The target was a DUF1617 family protein from Paenibacillus, and the site was a mostly helical surface on it, with small contributions from a strand and a loop. The binder was a helical minibinder of 72 residues. All structures and binding outcomes here were computed predictions, not experimental measurements.

Target sequence: MKLYKFELENFIAYLDKLKTDRTDTRHRVKFKGLLTDHYTELLNDANDINLDYVIKDKEGNPIVENGKYTFENDNERLSELNKLYNEEIVIDETDERKAMLLSVKESVINRGPTEFTGTEGDWYVRFCEIVEQIEYKDEQ

Starting binder sequence: MSYLEEMLEKLNKIREEKGKDSPEALRLGGRFNALVVYDLLRVSDQAKEVFKTLSEESQKEIKEQIERIRSQ

Co-folded model of the target and the binder:
């Protein structure tokens, strides 16, 4: 299944709203770990982009004023961040992951909040679209 | 015009032409929010100015996302 890197934080947050039994909770926590690894990589990659644009002192250290960095070419910096955040991740649907991914698919669709406000409903529909990519060939 | 201001203008045009619930609007809106959240956490002034122009609902969503990240 595929999703965009900019979706990771919202999806991780949604997983924490699911009400699941012990078995489905173990599967959800393992899946959340996979998403968290990708989210950590995204933040590291974004930080590397920022370091290319940060204004540095004479010793090559980023200048910090009021707990903040200052950037050169700020529009180019954000353009690169936008491209990064629009990249996709792939979670491979391997045989070893079958039980976890099928549990997560059911939990995402059925075990979350039943009432939504603001953009919460739009995110729910999107998370359903993402997990509905999960398909295993079964004798049914 | 700043990069985020241009991105917001494109987002508003897509919302008007294809609707707020269109896949295109949701994708660009989600990416815009993610960039604003990241920039507010890691600090440049561009995101602060754009944030002030957002609806109360959008500001609330971004603040909630920031609080989640800070509590980690």
């Amino acid at each position: 299944m595929k999703l965009y890197k900019f979706e990771l934080e919202n999806f991780i947050a949604y997983l924490d709203k699911l009400k699941t039994d012990r078995t489905d909770t173990r599967h959800r926590v393992k899946f959340k770990g996979l998403l968290t690894d990708h989210y950590t990589e995204l933040l590291n990659d974004a930080n590397d982009i920022n370091l290319d644009y940060v204004i540095k002192d004479k010793e090559g250290n980023p200048i910090v004023e009021n707990g903040k960095y200052t950037f050169e070419n700020d529009n180019e910096r954000l353009s690169e961040l936008n491209k990064l955040y629009n990249e996709e991740i792939v979670i491979d649907e391997t045989d070893e992951r079958k039980a976890m991914l099928l549990s997560v698919k059911e939990s995402v669709i059925n075990r979350g909040p039943t009432e939504f406000t603001g953009t919460e409903g739009d995110w729910y529909v999107r998370f359903c679209e993402i997990v509905e990519q999960i398909e295993y060939k079964d004798e049914q | 015009m700043s990069y985020l201001e241009e991105m917001l203008e494109k987002l508003n045009k897509i919302r008007e032409e294809k609707g707020k619930d269109s896949p295109e609007a949701l994708r660009l809106g989600g990416r815009f929010n993610a960039l604003v959240v990241y920039d507010l956490l890691r600090v440049s002034d561009q995101a602060k100015e754009v944030f002030k122009t957002l609806s109360e609902e959008s500001q609330k969503e971004i603040k909630e996302q920031i609080e989640r990240i800070r509590s980690q």

In the starting model, the binder's second helix lay against a hydrophobic patch formed by target Phe6, Leu43, Ala46, Leu81 and Tyr85 and bordered by asparagines. Its first helix met target Asn75 and Leu78, its middle section approached target Lys68 and Arg77, and its fourth helix reached target Glu9, Thr119 and Trp123. Each trial made one or more swaps in the running best, which was initially the starting design.

Trial 1 was R31E, in the second helix. Binder Arg31 rested against target Phe6, Tyr85 and Asn86 and hydrogen-bonded to Asn82 and Asn86. Judged against the running best, R31E conferred diminished predicted binding. The variant could not be placed reliably on the target. Glutamate is shorter than arginine and cannot donate hydrogen bonds, so it probably could not serve the two asparagines in the same way.

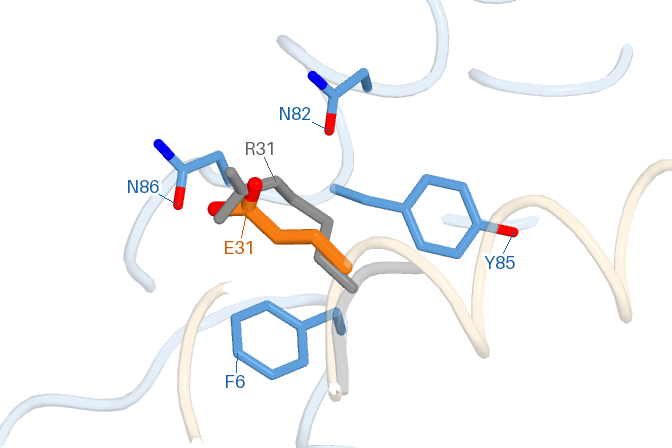
R31E laid onto the earlier pose, with the old side chain in gray, the new one in orange, and target Phe6, Asn82, Tyr85 and Asn86 in blue. These views use one predicted model apiece and draw its polar contacts as dashes; the text follows the consensus of the predictions, so the two can differ.

Trial 2 combined S2R+L4V+Y38P. Binder Ser2 grazed target Asn75, and binder Leu4 touched target Leu78. Binder Tyr38 nestled among target Leu43, Ala46, Asn50, Leu81 and Tyr85, hydrogen-bonding to Asn50 and the backbone of Asn47. The variant's modelled hold on the target was looser than that of the running best. No dependable pose emerged. Proline was a plausible culprit, since it removes the ring and tends to disrupt helices, but the three swaps were not separated.

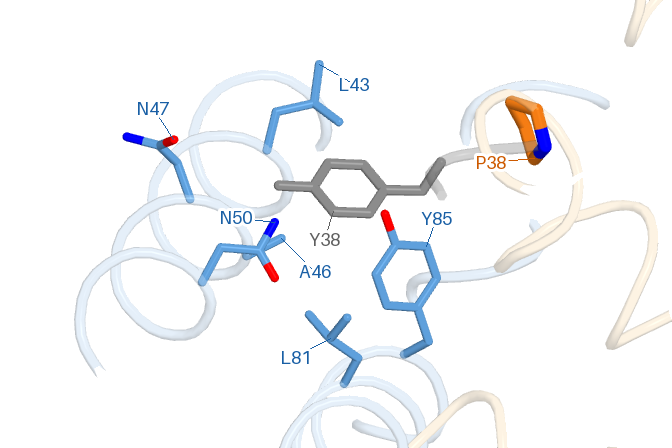
Y38P laid onto the earlier pose, with target Leu43, Ala46, Asn47, Asn50, Leu81 and Tyr85.

Trial 3, R31Q, put a neutral amide in place of the binder arginine that bridged target Asn82 and Asn86. The calculations indicated that R31Q disfavored complex formation. The binding geometry was uncertain. Glutamine can donate hydrogen bonds, so the result suggested that arginine's reach, charge or flat guanidinium group also mattered.

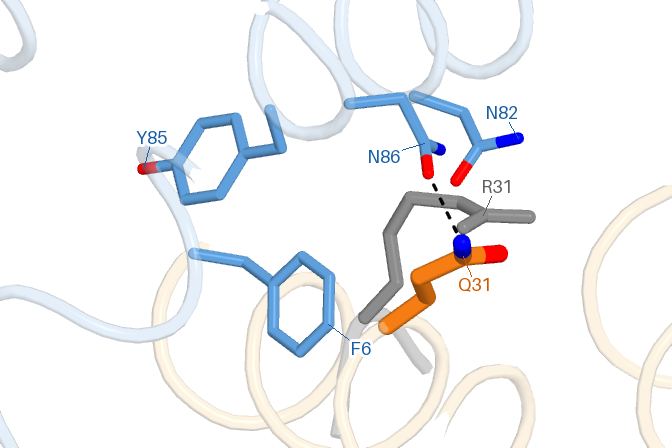
R31Q beside target Phe6, Asn82, Tyr85 and Asn86.

Trial 4 was E61L, in the fourth helix, where binder Glu61 leaned on target Thr119 and hydrogen-bonded to both Thr119 and Trp123. Carrying E61L, the binder was predicted to bind worse than the running best. Its position on the target was unresolved. Leucine cannot accept hydrogen bonds from a threonine hydroxyl or an indole NH, which may explain the loss.

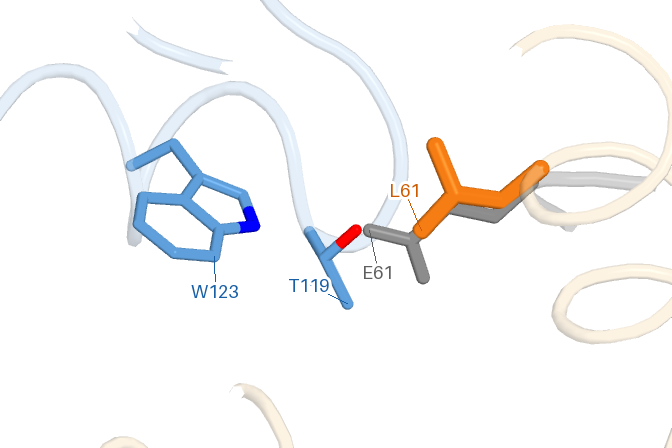
E61L beside target Thr119 and Trp123.

Trial 5 was R27H, at a second-helix position where binder Arg27 contacted only target Phe6. Judged against the running best, R27H conferred improved predicted binding. Binder His27 kept the contact with target Phe6, added one with Tyr4 and hydrogen-bonded to Asn86. A compact ring with polar nitrogens apparently suited this mix of aromatic and amide neighbors. R27H was carried forward.

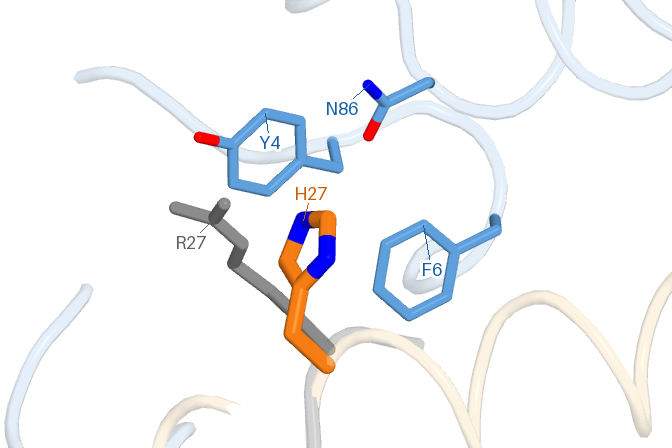
R27H beside target Tyr4, Phe6 and Asn86.

Trial 6, L35T, changed binder Leu35, which sat in the second helix against target Leu81, Asn82 and Tyr85. Compared with the running best, the variant's computed hold was far looser. There was no trustworthy pose to inspect. Threonine is smaller, more polar and less comfortable in a helix, so it probably filled this hydrophobic spot poorly.

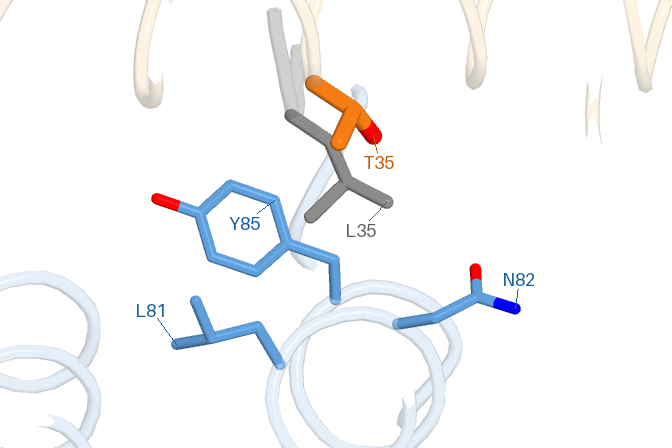
L35T laid onto the earlier pose, with target Leu81, Asn82 and Tyr85.

Trial 7 was L35Y+E57V+I69T. Along with binder Leu35 on the hydrophobic patch, it changed two fourth-helix residues: Glu57, which skimmed target Gly118 and Thr119, and Ile69, which touched target Glu9. The calculations indicated that the combination strongly disfavored complex formation. They gave no reliable arrangement of the chains. Tyrosine may have been too bulky for the leucine's space, although either accompanying swap could have contributed.

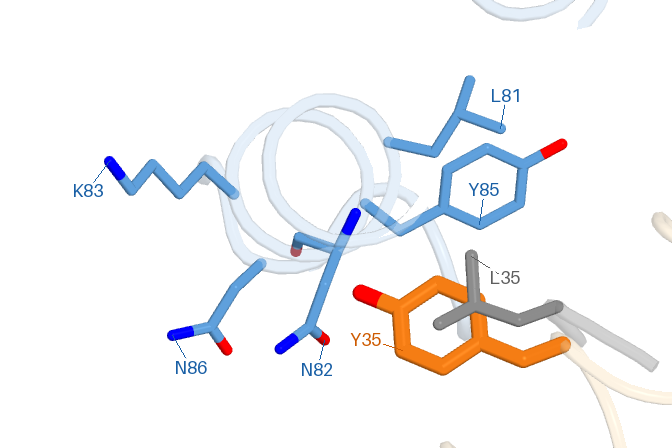
L35Y laid onto the earlier pose, with target Leu81, Asn82, Lys83, Tyr85 and Asn86.

Trial 8, D39E, lengthened binder Asp39, a second-helix residue that formed a salt bridge with target Arg77. Carrying D39E, the binder was predicted to bind far better than the running best. Binder Glu39 kept the salt bridge and also lay against target Leu78. Elsewhere, binder Leu4 and Val43 lost contact with target Leu78 and Phe71, respectively, and binder Ser44 lost its hydrogen bond to target Arg77. The extra methylene likely let the acid meet the arginine more comfortably while adding some nonpolar contact. D39E joined R27H in the running best.

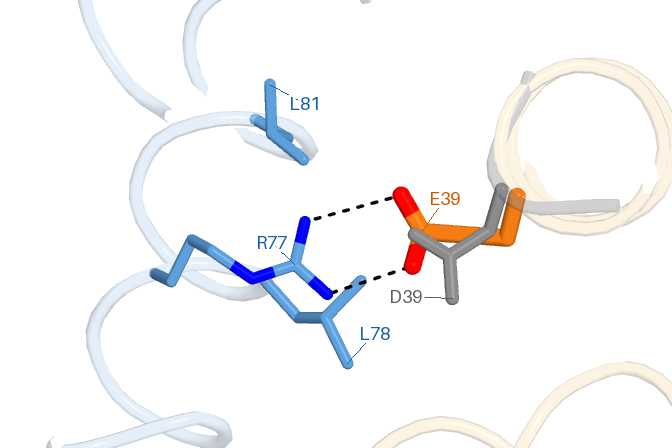
D39E beside target Arg77, Leu78 and Leu81.

Trial 9 was R31M, replacing the binder arginine that still lay across target Phe6 and Tyr85 and bonded to Asn82 and Asn86. Judged against the running best, R31M conferred greatly diminished binding in the model. No clear docking geometry resulted. Methionine mimics arginine's long stem but lacks its polar tip, so the stem alone seemed insufficient.

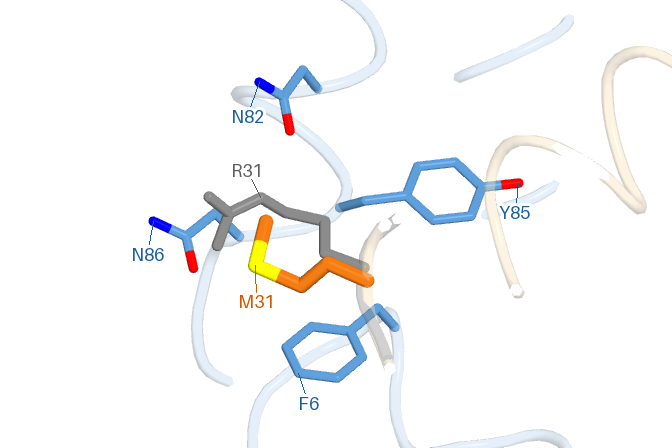
R31M laid onto the earlier pose, with target Phe6, Asn82, Tyr85 and Asn86.

Trial 10 combined Y3F+E39N+E61D. Binder Tyr3, in the first helix, lay along target Asn75, Leu78, Ser79 and Asn82, with a backbone hydrogen bond to Asn75 and a side-chain one to Asn82. Binder Glu39 paired with target Arg77 and touched Leu78, while binder Glu61 bonded to target Thr119. The variant's predicted hold was far looser than that of the running best. Its contacts could not be assigned with confidence. The swaps removed a hydroxyl, neutralized a salt-bridge partner and shortened an acid, and any of these could have been costly.

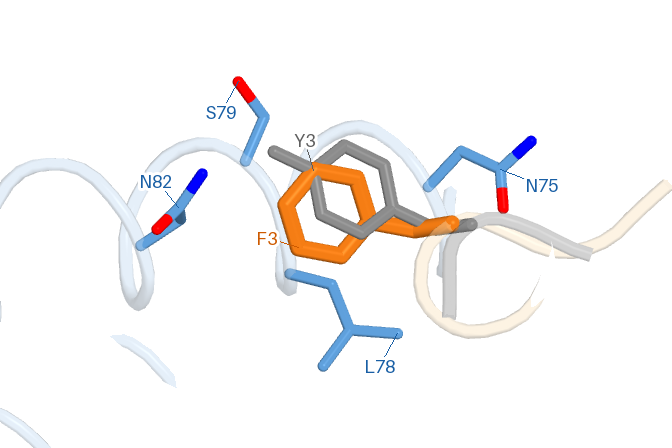
Y3F laid onto the earlier pose, with target Asn75, Leu78, Ser79 and Asn82.

Trial 11 was D21E+R31P+E39Q. Binder Asp21 sat in a loop near the like charge of target Asp122, binder Arg31 bridged target Asn82 and Asn86, and binder Glu39 paired with target Arg77. The calculations indicated that these swaps strongly disfavored complex formation. The model did not settle on a pose. A proline within the helix and the loss of the acid were both plausible causes, and D21E left the like charge in place.

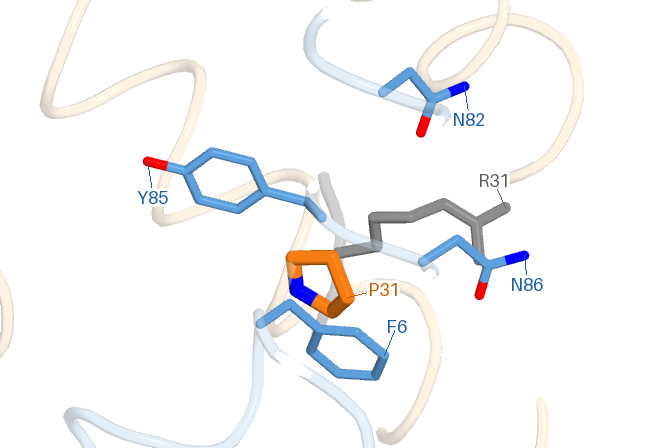
R31P laid onto the earlier pose, with target Phe6, Asn82, Tyr85 and Asn86.

Trial 12 was Y38H. Binder Tyr38 at this point touched target Leu43, Ala46, Leu81 and Tyr85 and hydrogen-bonded to Asn50. Carrying Y38H, the binder was expected to bind worse than the running best. Binder His38 hydrogen-bonded to target Asn50 and Tyr85 and still touched Leu81, but no longer reached Leu43 or Ala46. A salt bridge between binder Asp45 and target Lys68 also disappeared. The added hydrogen bond apparently did not make up for the larger ring's hydrophobic coverage.

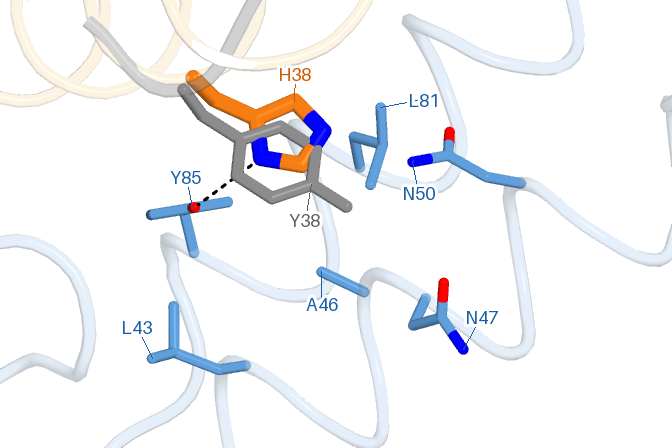
Y38H beside target Leu43, Ala46, Asn47, Asn50, Leu81 and Tyr85.

Trial 13, S44Q, changed binder Ser44, a loop residue that by then had no persistent contact with the target. Judged against the running best, S44Q conferred greatly diminished predicted binding. Binder Gln44 found no lasting partner either, and the binder shifted on the target. Direct contacts did not explain the result, though the loop's shape may have depended on a small residue.

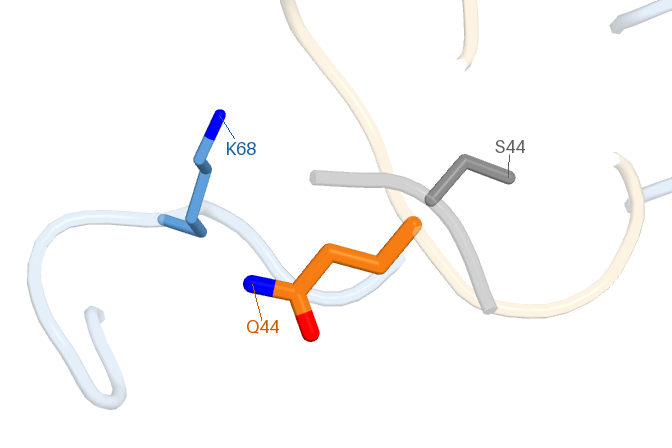
S44Q shown with target Lys68.

Trial 14 combined Y3G+R31L+E61H. Binder Tyr3 had lain along the target helix from Asn75 to Asn82, binder Arg31 had engaged target Phe6, Asn82, Tyr85 and Asn86, and binder Glu61 had bonded to target Thr119. The variant's computed hold was neither appreciably firmer nor looser than that of the running best. However, it adopted a different pose. Binder Gly3 and Leu31 made no consistent contact, while binder His61 touched target Glu9, Asn10 and Ala13 and hydrogen-bonded to Asn10. The tie probably reflected another way of docking, so it did not show that the old residues were dispensable in the original one. The running best was kept.

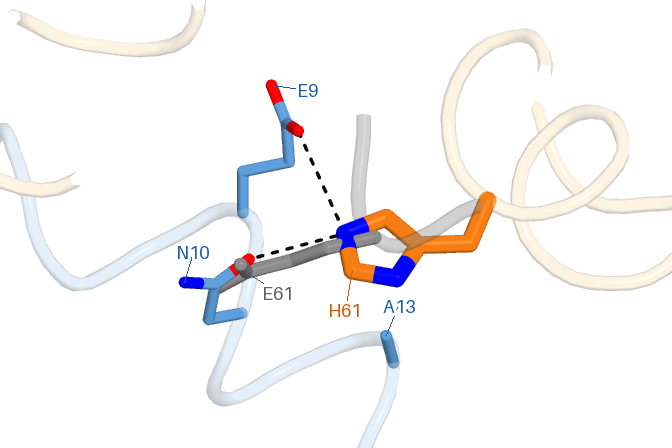
E61H with the old binder laid onto the new pose, beside target Glu9, Asn10 and Ala13.

Trial 15 applied R31E to the design now carrying R27H+D39E, in which binder Arg31 retained its contacts with target Phe6, Asn82, Tyr85 and Asn86. The calculations indicated that R31E strongly disfavored complex formation. As in trial 1, no credible placement emerged. The two retained swaps had apparently not relieved this pose of its dependence on arginine.

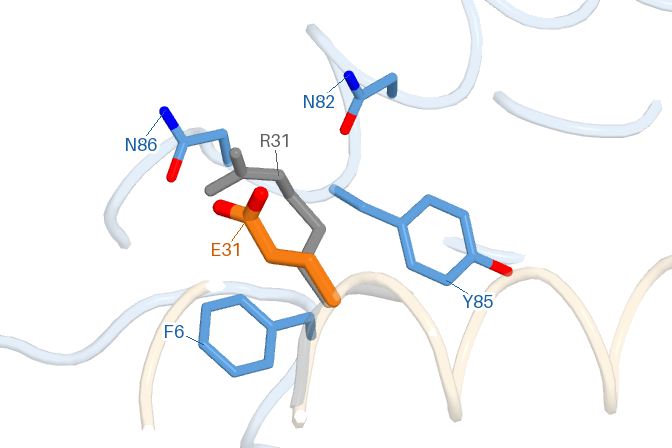
R31E overlaid on the earlier pose, near target Phe6, Asn82, Tyr85 and Asn86.

Trial 16 was D45S, in the third helix, where binder Asp45 formed a salt bridge with target Lys68. Carrying D45S, the binder was predicted to bind far worse than the running best. Binder Ser45 had no stable contact with the target. Serine is short and uncharged, so losing the ion pair was the likeliest explanation.

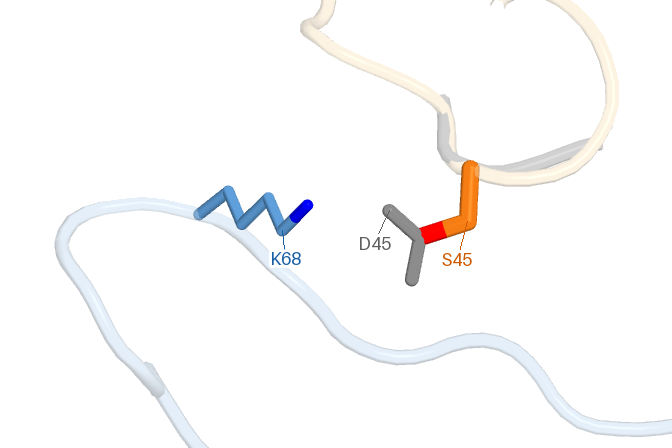
D45S beside target Lys68.

Trial 17 combined L26R+R42L+V43G. In the second helix, binder Leu26 rested on target Asp122 and binder Arg42 on target Phe71, while binder Val43 in the following loop brushed target Lys68. Judged against the running best, the combination conferred greatly improved predicted binding. Binder Arg26 stayed against target Asp122 and formed a salt bridge with it. Binder Leu42 made only glancing contact with target Asn50, Lys68, Phe71 and Arg77, and the backbone of binder Gly43 hydrogen-bonded to target Lys68. Binder Lys48 also came near that lysine, a possible repulsion.

Each swap had a plausible benefit. Arginine complemented an acid, leucine removed a positive charge near the target's basic residues, and glycine may have let the loop present its backbone. None was tested alone, and all three were carried forward.

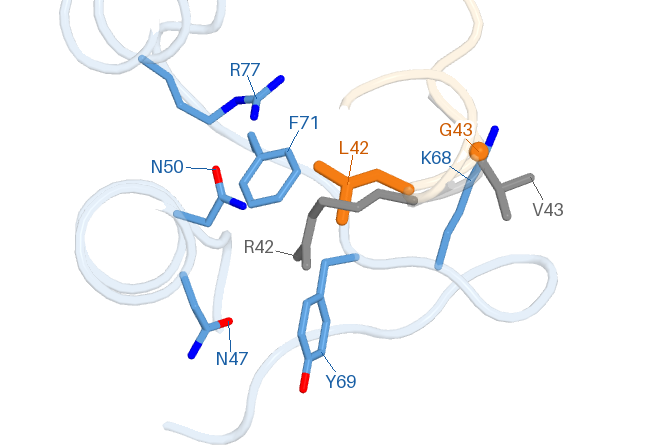
R42L+V43G beside target Asn47, Asn50, Lys68, Tyr69, Phe71 and Arg77.

Trial 18, L35E, placed an acid where binder Leu35 met target Leu81, Asn82 and Tyr85. The variant's modelled hold was far looser than that of the running best. It yielded no convincing pose. Burying a charge against a hydrophobic surface is costly, and together with the threonine and tyrosine variants, this suggested a preference for a nonpolar side chain of about leucine's size.

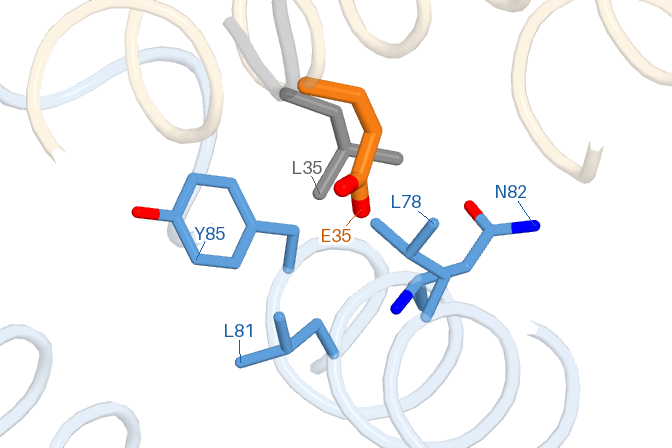
L35E laid onto the earlier pose, with target Leu78, Leu81, Asn82 and Tyr85.

The best design overall came from trial 17 and carried L26R+R27H+D39E+R42L+V43G. It was predicted to bind far better than the starting design, and its interface was modelled with confidence.

Final binder sequence: MSYLEEMLEKLNKIREEKGKDSPEARHLGGRFNALVVYELLLGSDQAKEVFKTLSEESQKEIKEQIERIRSQ

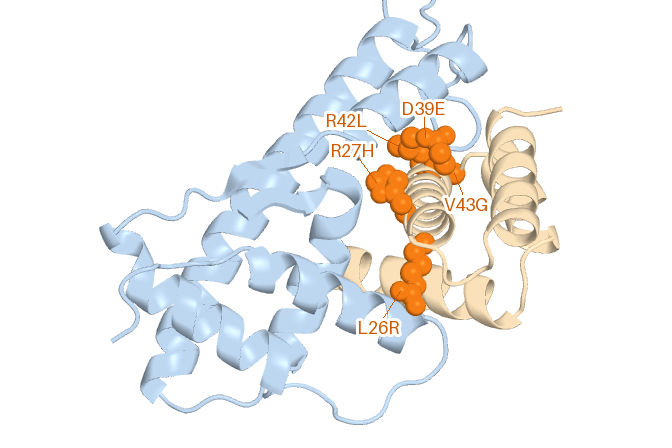
The whole final complex, with the target in pale blue, the binder in pale orange and the side chains that differ from the start as orange spheres.

For this target, the predictions favored a binder whose second helix covered the hydrophobic patch and hydrogen-bonded to its rim. That meant a medium-sized aliphatic residue, binder Leu35, against target Leu81 and Tyr85, and a large aromatic one, binder Tyr38, reaching target Leu43, Ala46 and Asn50. Binder Arg31 supplied a long hydrogen-bond donor for target Asn82 and Asn86, and binder His27 a compact polar ring beside target Tyr4 and Phe6. Binder Tyr3 extended the interface, though its contribution was never isolated.

Around that core, the predictions favored complementary polar groups: binder Glu39 for target Arg77, binder Asp45 for target Lys68, and binder Glu61 for target Thr119 and Trp123. Binder Arg26, opposite target Asp122, was favored as part of a set with binder Leu42 and Gly43. In this pose, the predictions argued against replacing binder Arg31, putting a polar residue at binder position 35, shrinking the ring at 38, enlarging the loop serine at 44, or removing the acids at 45 and 61. Proline in the second helix also looked best avoided, although it appeared only alongside other swaps.